# Reshaping a minibinder for a ParE-like toxin

The target is a bacterial ParE-like toxin domain-containing protein.

Target sequence: MKSHLTDDFFECFAKLPERIKKLARENYKLWAENPYHPSLSFKRGGKKYPAYSARVGLGWRVLGFRDEDTIVWFWIGSHSEYERMIKGL

Starting binder sequence: QEDFDFSYDEDGRGLVPRAPEPGSPMDVLREITKIKIKDEDADEIKEALKALKKARALRWYLLPYIRDYARKNPSLLEGIKDYLDEDEIDFLR

Structure prediction before any mutation:
Amino acid sequence: MKSHLTDDFFECFAKLPERIKKLARENYKLWAENPYHPSLSFKRGGKKYPAYSARVGLGWRVLGFRDEDTIVWFWIGSHSEYERMIKGL
Amino acid sequence: QEDFDFSYDEDGRGLVPRAPEPGSPMDVLREITKIKIKDEDADEIKEALKALKKARALRWYLLPYIRDYARKNPSLLEGIKDYLDEDEIDFLR
């Protein structure tokens, strides 16, 4: 699966605790090898629009827009922020 | 597609920013999302959508950036509809 990482993603990423940054890098490598690895919980979160999420660690998620085999990761953050964002998607 | 993207460093670690190739869909997306959209930018939005014709995931990322402006300026929405799918048009309404 192809991926793009946006400037918005890197803005969010820069603000993460160092432990979560490390997990995000590990999970991104795992996702690139197998997007459907069970630990990632890679799934559609948006009901109306093609927003997909994956688990980074306990209480953290990454969010992207997907079409076919391409995803654009635009956000990473806490689960509570994720739930607020996904309500509009 | 050949026109990527921020991906991996030389050690195989992901999530490393890299400048997109000039003129690539990611370059187009990055440039258009840096601007604060005004009336004079309608042609630039149109050109960006043309350049993203085969890059639907990148168009979805762009849509939130133009949504408020498109809702306030119906002439923009009319001018760009031909470059969007119906669900993308729905998002802008």
């Amino acid at each position: 699966m192809k991926s793009h990482l946006t400037d918005d993603f890197f803005e969010c990423f820069a603000k993460l605790p160092e432990r979560i940054k490390k997990l995000a890098r590990e999970n991104y490598k795992l996702w690139a090898e197998n997007p459907y690895h069970p630990s990632l919980s890679f799934k559609r979160g948006g009901k109306k629009y093609p927003a997909y999420s994956a688990r980074v660690g306990l209480g953290w998620r990454v969010l992207g827009f997907r079409d076919e085999d391409t995803i654009v990761w635009f956000w990473i953050g806490s689960h509570s922020e994720y739930e607020r964002m996904i309500k509009g998607l | 597609q050949e026109d990527f993207d921020f991906s991996y460093d030389e050690d195989g670690r992901g999530l490393v920013p890299r400048a997109p190739e000039p003129g690539s869909p990611m370059d187009v997306l990055r440039e258009i999302t840096k601007i604060k959209i005004k009336d004079e930018d309608a042609d630039e939005i149109k050109e960006a959508l043309k350049a993203l014709k085969k890059a639907r995931a990148l168009r979805w990322y762009l849509l939130p950036y133009i949504r408020d402006y498109a809702r306030k300026n119906p002439s923009l929405l009319e001018g760009i509809k031909d470059y969007l799918d119906e669900d993308e048009i729905d998002f802008l309404r």

All structures and effects on binding described here are computed predictions, not laboratory measurements.

## Helix 3 and its surroundings

Trial 1. The binder's Arg56, in helix 3, forms a salt bridge with target Asp67, and its Phe91, in helix 5, rests against target Tyr49. What happens with glutamate in place of Arg56 and histidine in place of Phe91?

Prediction: The pair is predicted to weaken binding, so the starting design remains the parent sequence. His91 keeps the contact with target Tyr49 and hydrogen-bonds to the backbone of target Lys48, but the salt bridge is gone. Setting Glu56 against another acid may be the cost.

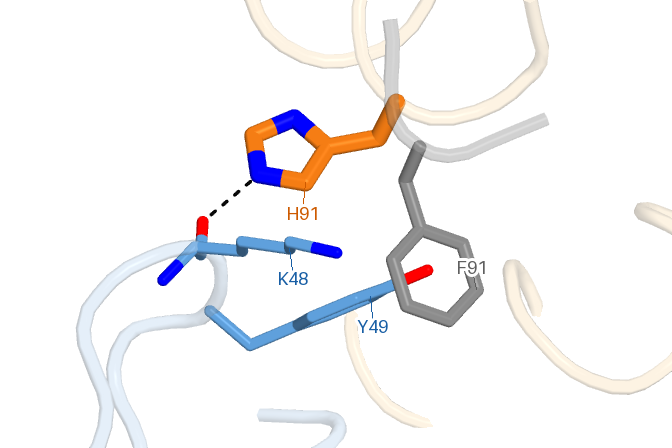
Histidine in place of Phe91 beside target Lys48 and Tyr49, with the old side chain gray, the new one orange and target residues blue. The close-ups each come from a single predicted structure, whose polar contacts are dashed; the description keeps to bonds found in a majority of the models.

Trial 2. Binder Leu58 lies against target His4 and Val72, while Ser7 grazes target Leu5 and Gly12 has no stable partner. How does the binder fare with asparagine in place of Ser7, glutamine in place of Gly12 and isoleucine in place of Leu58?

Prediction: This set is predicted to be severely damaging and is dropped. The binder shifts, Ile58 loses target His4, and binder Leu15 loses target Phe13. Branching near the helix backbone or losing a flexible glycine could be responsible.

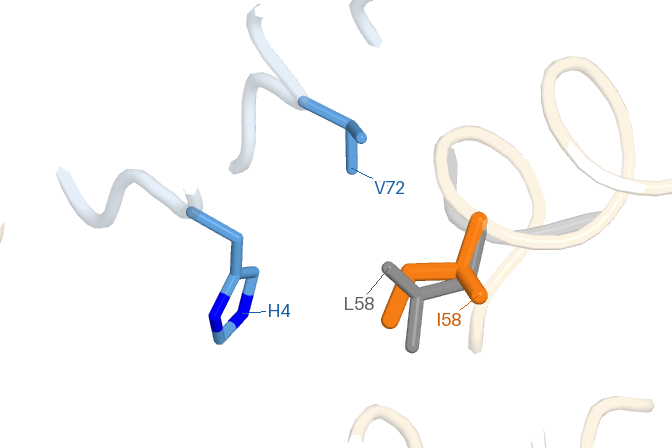
Isoleucine in place of Leu58, with target His4 and Val72.

Trial 3. What about serine in place of Asp3, a binder loop residue with no lasting contact, together with methionine in place of Tyr65, which hydrogen-bonds to target Asp8?

Prediction: The combination is predicted to be deleterious, and the parent sequence stands. Met65 makes no stable contact, and binder Tyr61 loses its packing against target Asp8 and Val72. These losses seem to outweigh gains elsewhere, including a hydrogen bond from binder Asp5 to target His4.

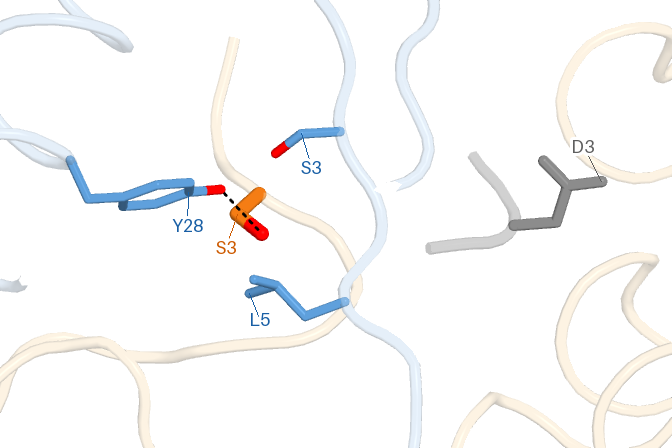
Serine in place of Asp3 near target Ser3, Leu5 and Tyr28, with the old binder laid onto the new pose.

Trial 4. Binder Leu58 touches two target strand residues, His4 and Val72. What does methionine in place of Leu58 do alone?

Prediction: It is predicted to strengthen binding, and Met58 enters the parent sequence. It keeps target His4 but no longer touches Val72, so the contacts do not explain the gain. An unbranched, flexible side chain may simply fit with less strain.

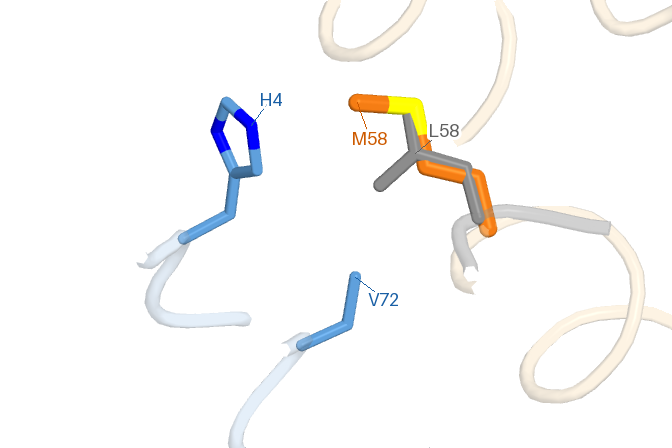
Methionine in place of Leu58, with target His4 and Val72.

## The N-terminal loop

Trial 5. Binder Asp9 only brushes target Tyr28. What follows from leucine in place of Asp9?

Prediction: The replacement is predicted to be neutral and is not kept. The binder moves, but Leu9 finds no steady partner, so its hydrophobic surface probably goes unused.

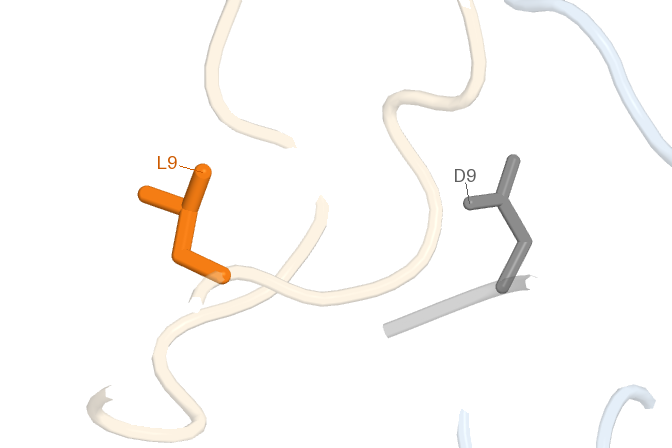
Leucine in place of Asp9, with the old binder laid onto the new pose.

Trial 6. Binder Tyr8 has no consistent contact, and Pro17 leans on target Phe10. What is the effect of glutamate in place of Tyr8 and arginine in place of Pro17?

Prediction: Binding is predicted to weaken, so the pair is set aside. Glu8 forms a salt bridge with target Arg25, and Arg17 forms one with target Asp7. Yet the binder shifts, and its Leu15 leaves target Ala24, Arg25 and Tyr28. The new charge pairs may not repay that lost packing.

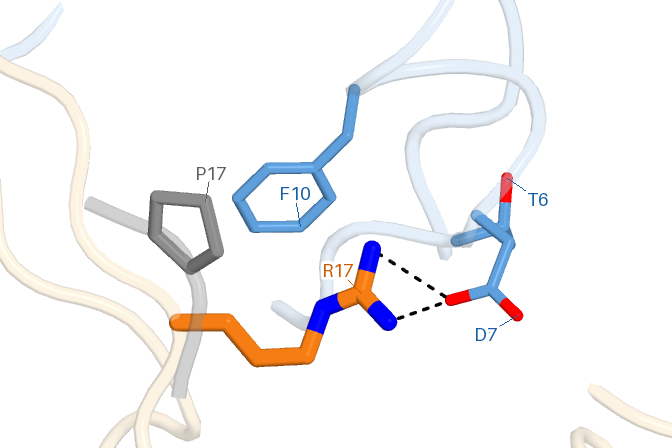
Arginine in place of Pro17, with target Thr6, Asp7 and Phe10.

## The target's strands and acidic residues

Trial 7. Binder Ala57 sits against target Arg66 and Thr70, whereas binder Glu2 and Asp3 lack stable contacts. What comes of serine in place of both Glu2 and Asp3, with lysine in place of Ala57?

Prediction: These replacements are predicted to be highly deleterious and are discarded. No reliable binding arrangement emerges. Lysine may be too long for alanine's space, though its effect is not isolated.

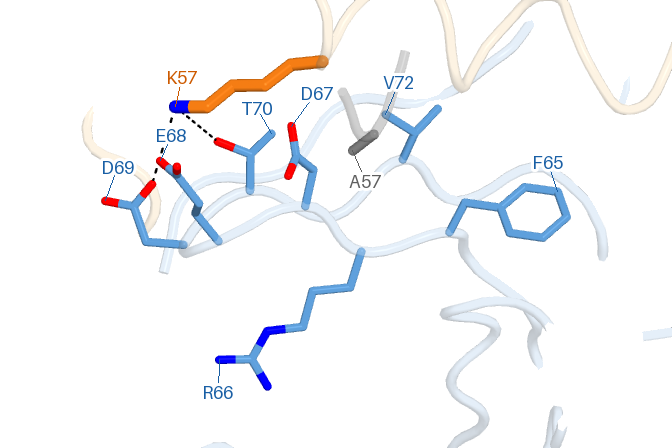
Lysine in place of Ala57, with target Arg66, Asp67, Thr70 and Val72.

Trial 8. Binder Tyr61 nestles against target Thr6, Asp8, Val72 and Phe74, and hydrogen-bonds to that aspartate. How does phenylalanine in place of Tyr61 compare?

Prediction: It is predicted to weaken binding greatly, so tyrosine stays. Phe61 touches the same residues but loses the hydrogen bond, while binder Gly14 gains a backbone bond to target Arg25. Because only a hydroxyl is removed, its bond to target Asp8 appears crucial, perhaps because a partly covered carboxylate needs a polar partner.

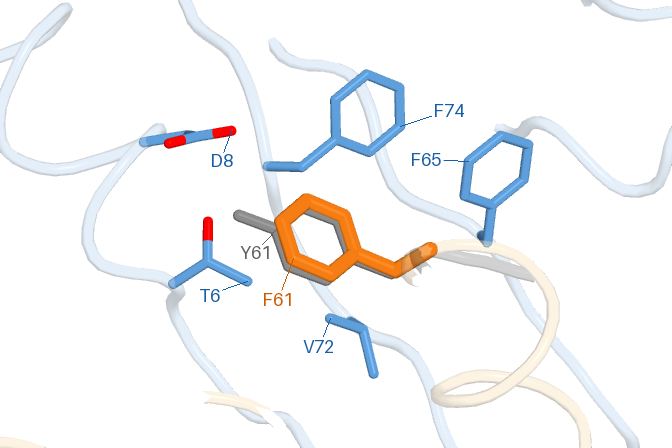
Phenylalanine in place of Tyr61, with target Thr6, Asp8, Val72 and Phe74.

Trial 9. Binder Asp3 still lacks a steady partner, and Arg56 pairs with target Asp67. What happens with asparagine in place of Asp3 and lysine in place of Arg56?

Prediction: Together they are predicted to be beneficial, and both join the parent sequence. Asn3 hydrogen-bonds to target Ser3 and Tyr28, while Lys56 touches target Asp67 without a salt bridge. The new bonds may help, and the bridge seems dispensable, which points toward charge repulsion as a problem in trial 1.

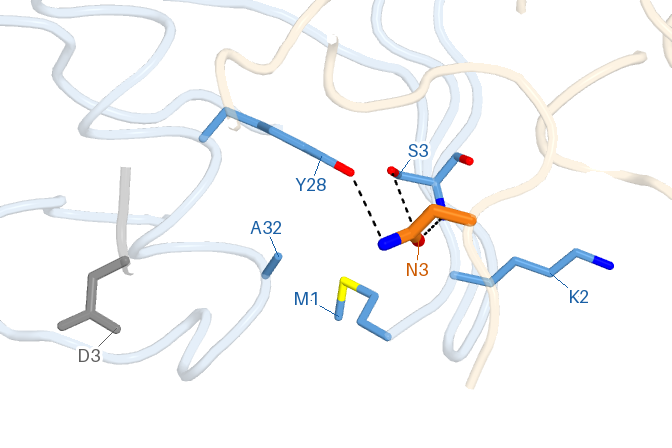
Asparagine in place of Asp3 near target Lys2, Ser3 and Tyr28, with the old binder laid onto the new pose.

Trial 10. Binder Phe4 has no lasting contact, Pro17 meets target Phe10, and Pro64 in helix 3 skims target Phe65. What about tyrosine in place of Phe4, arginine in place of Pro17 and leucine in place of Pro64?

Prediction: The trio is predicted to be advantageous and is carried forward. Leu64 presses against target Phe65 and Phe74. Arg17 keeps target Phe10 and adds a salt bridge to target Asp7 and a hydrogen bond to its backbone. Tyr4 merely grazes target Ser3. Removing a helical proline may also steady helix 3, but no single replacement can claim the gain.

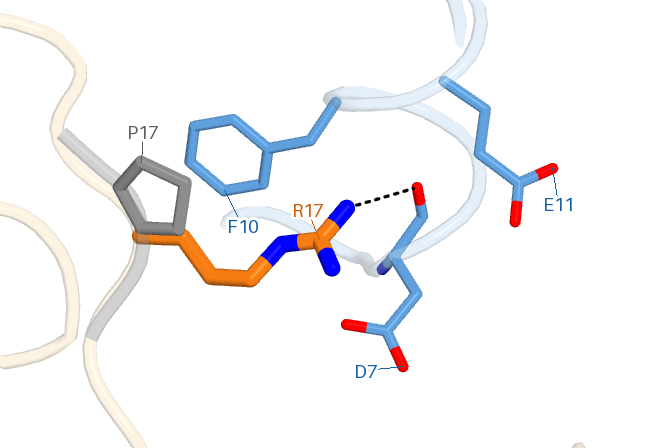
Arginine in place of Pro17, with target Asp7, Phe10 and Glu11.

Trial 11. Binder Tyr61 now contacts target Thr6, Asp8 and Phe74, and binder Asp87 lightly touches target Tyr49. What results from aspartate in place of Tyr61 and histidine in place of Asp87?

Prediction: The pair is predicted to be very damaging and is rejected. The binder cannot be placed with confidence. Asp61 plausibly gives up the ring's packing while bringing negative charge toward target Asp8.

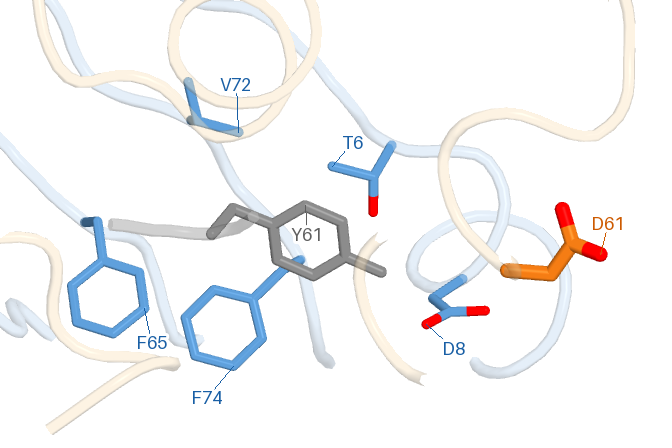
Aspartate in place of Tyr61 near target Thr6, Asp8 and Phe74, with the variant laid onto the earlier pose.

Trial 12. Binder Asn3 has by now lost its steady contacts, Arg17 engages target Asp7 and Phe10, and Leu64 meets target Phe65 and Phe74. How do aspartate in place of Asn3, proline in place of Arg17 and phenylalanine in place of Leu64 fare?

Prediction: They are predicted to be tolerated, with no clear gain, and the parent sequence is unchanged. Pro17 gives up the bonds to target Asp7, Asp3 touches target Lys2, and Phe64 additionally reaches target Leu89. Either the wider packing offsets the loss, or Arg17 contributes little.

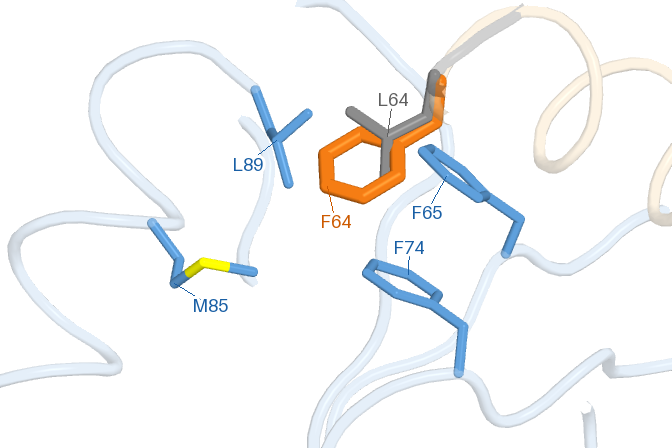
Phenylalanine in place of Leu64, with target Phe65, Phe74, Met85 and Leu89.

Trial 13. Binder Ala57 now lies against target Arg66, Thr70 and Val72, while binder Asp87 brushes target Tyr49. What do serine in place of Ala57 and asparagine in place of Asp87 do?

Prediction: They are predicted to weaken binding sharply, and neither is kept. No dependable pose is found. A hydroxyl at position 57 might be buried without a partner, although Asn87 could also contribute.

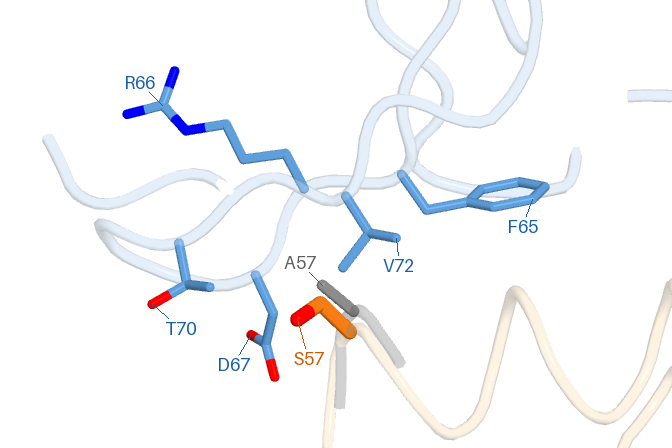
Serine in place of Ala57, with target Arg66, Thr70 and Val72.

Trial 14. What about leucine in place of Ala57 at that same strand surface, along with lysine in place of Arg17, the binder's partner for target Asp7 and Phe10?

Prediction: This variant is predicted to be strongly deleterious and is dropped. Its position on the target is uncertain. Lysine preserves the positive charge, so crowding by Leu57 seems the likelier cause.

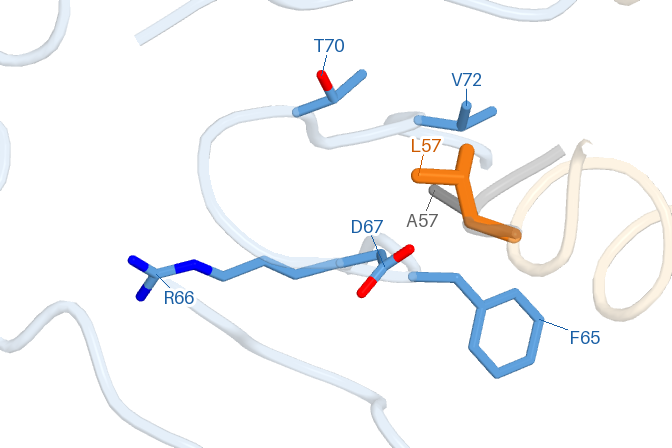
Leucine in place of Ala57, with target Arg66, Thr70 and Val72.

Trial 15. Binder Tyr8 now rests on target Lys29, Arg17 bridges to target Asp7, and Ala57 faces the strands. What follows from glutamate in place of Tyr8, leucine in place of Arg17 and tyrosine in place of Ala57?

Prediction: Binding is predicted to weaken substantially, so the parent sequence stays. Tyr57 adds target His4 and Asp67, and Leu17 meets target Leu5 and Phe10. However, Glu8 has no steady partner, the salt bridge disappears, and binder Leu15 loses target Tyr28. The bulky ring may touch more while fitting less well.

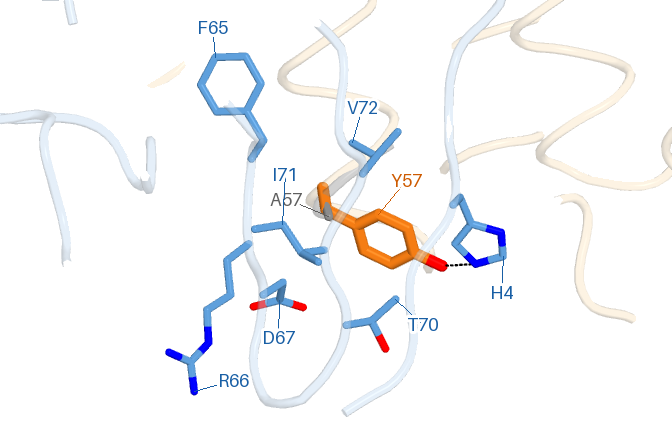
Tyrosine in place of Ala57, with target His4, Arg66, Asp67, Thr70 and Val72.

## Around target Tyr49 and Tyr28

Trial 16. Binder Phe91 lies against target Tyr49 and Leu89. What does methionine in place of Phe91 change?

Prediction: It is predicted to be neutral and is not adopted. In a shifted pose, Met91 contacts target Tyr49 and Phe65, and its backbone hydrogen-bonds to that tyrosine. This site seems to accept either hydrophobic shape.

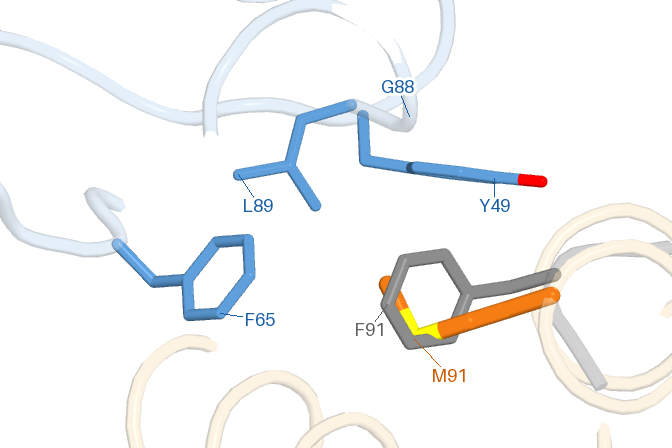
Methionine in place of Phe91, with target Tyr49, Phe65 and Leu89.

Trial 17. Binder Phe6 now leans on target Tyr28, and Lys56 on target Asp67. What happens with glutamate in place of Phe6 and leucine in place of Lys56?

Prediction: The pair is predicted to be severely damaging and is discarded. No trustworthy arrangement emerges to explain why. Losing aromatic packing, losing a positive charge near target Asp67, or both could matter.

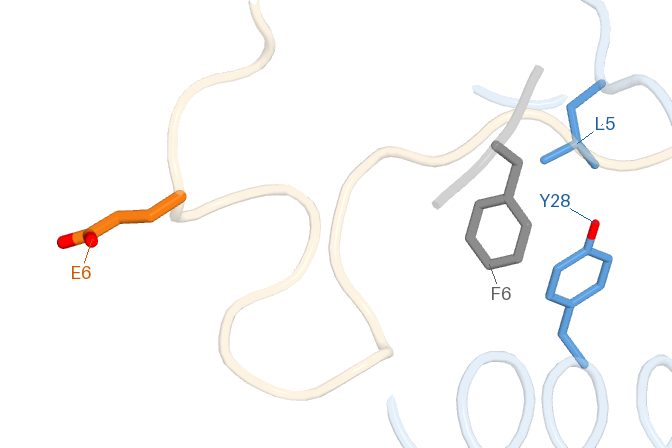
Glutamate in place of Phe6 near target Leu5 and Tyr28, with the variant laid onto the earlier pose.

## The whole interface

The best design comes from trial 10 and is predicted to bind far better than the start. Its new residues are Asn3, Tyr4, Arg17, Lys56, Met58 and Leu64.

Final binder sequence: QENYDFSYDEDGRGLVRRAPEPGSPMDVLREITKIKIKDEDADEIKEALKALKKAKAMRWYLLLYIRDYARKNPSLLEGIKDYLDEDEIDFLR

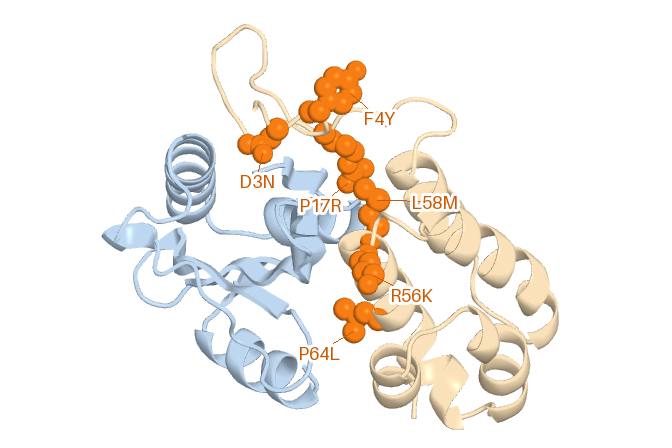
The final complex, with the target pale blue, the binder pale orange and side chains that differ from the start as orange spheres.

The predictions favor a binder whose helix 3 fits closely against the target's strands. They call for tyrosine at position 61 to hydrogen-bond with target Asp8, methionine at 58 against target His4, and a large hydrophobic residue at 64 against target Phe65 and Phe74. Binder Trp60, never varied, covers target Tyr49, Pro50 and Phe65, while position 91 accepts phenylalanine or methionine.

In the binder's loop, the favored designs keep Leu15 seated among target Leu5, Phe9, Phe13, Ala24, Arg25 and Tyr28, and retain aromatic residues at 6 and 8. Position 17 can meet target Phe10 with arginine or proline.

The clearest thing to avoid is losing the hydroxyl of binder Tyr61. The predictions also argue against replacing Ala57, giving up the positive charge at 56 or removing Tyr65, although those replacements always come with others, so their separate costs remain inferences.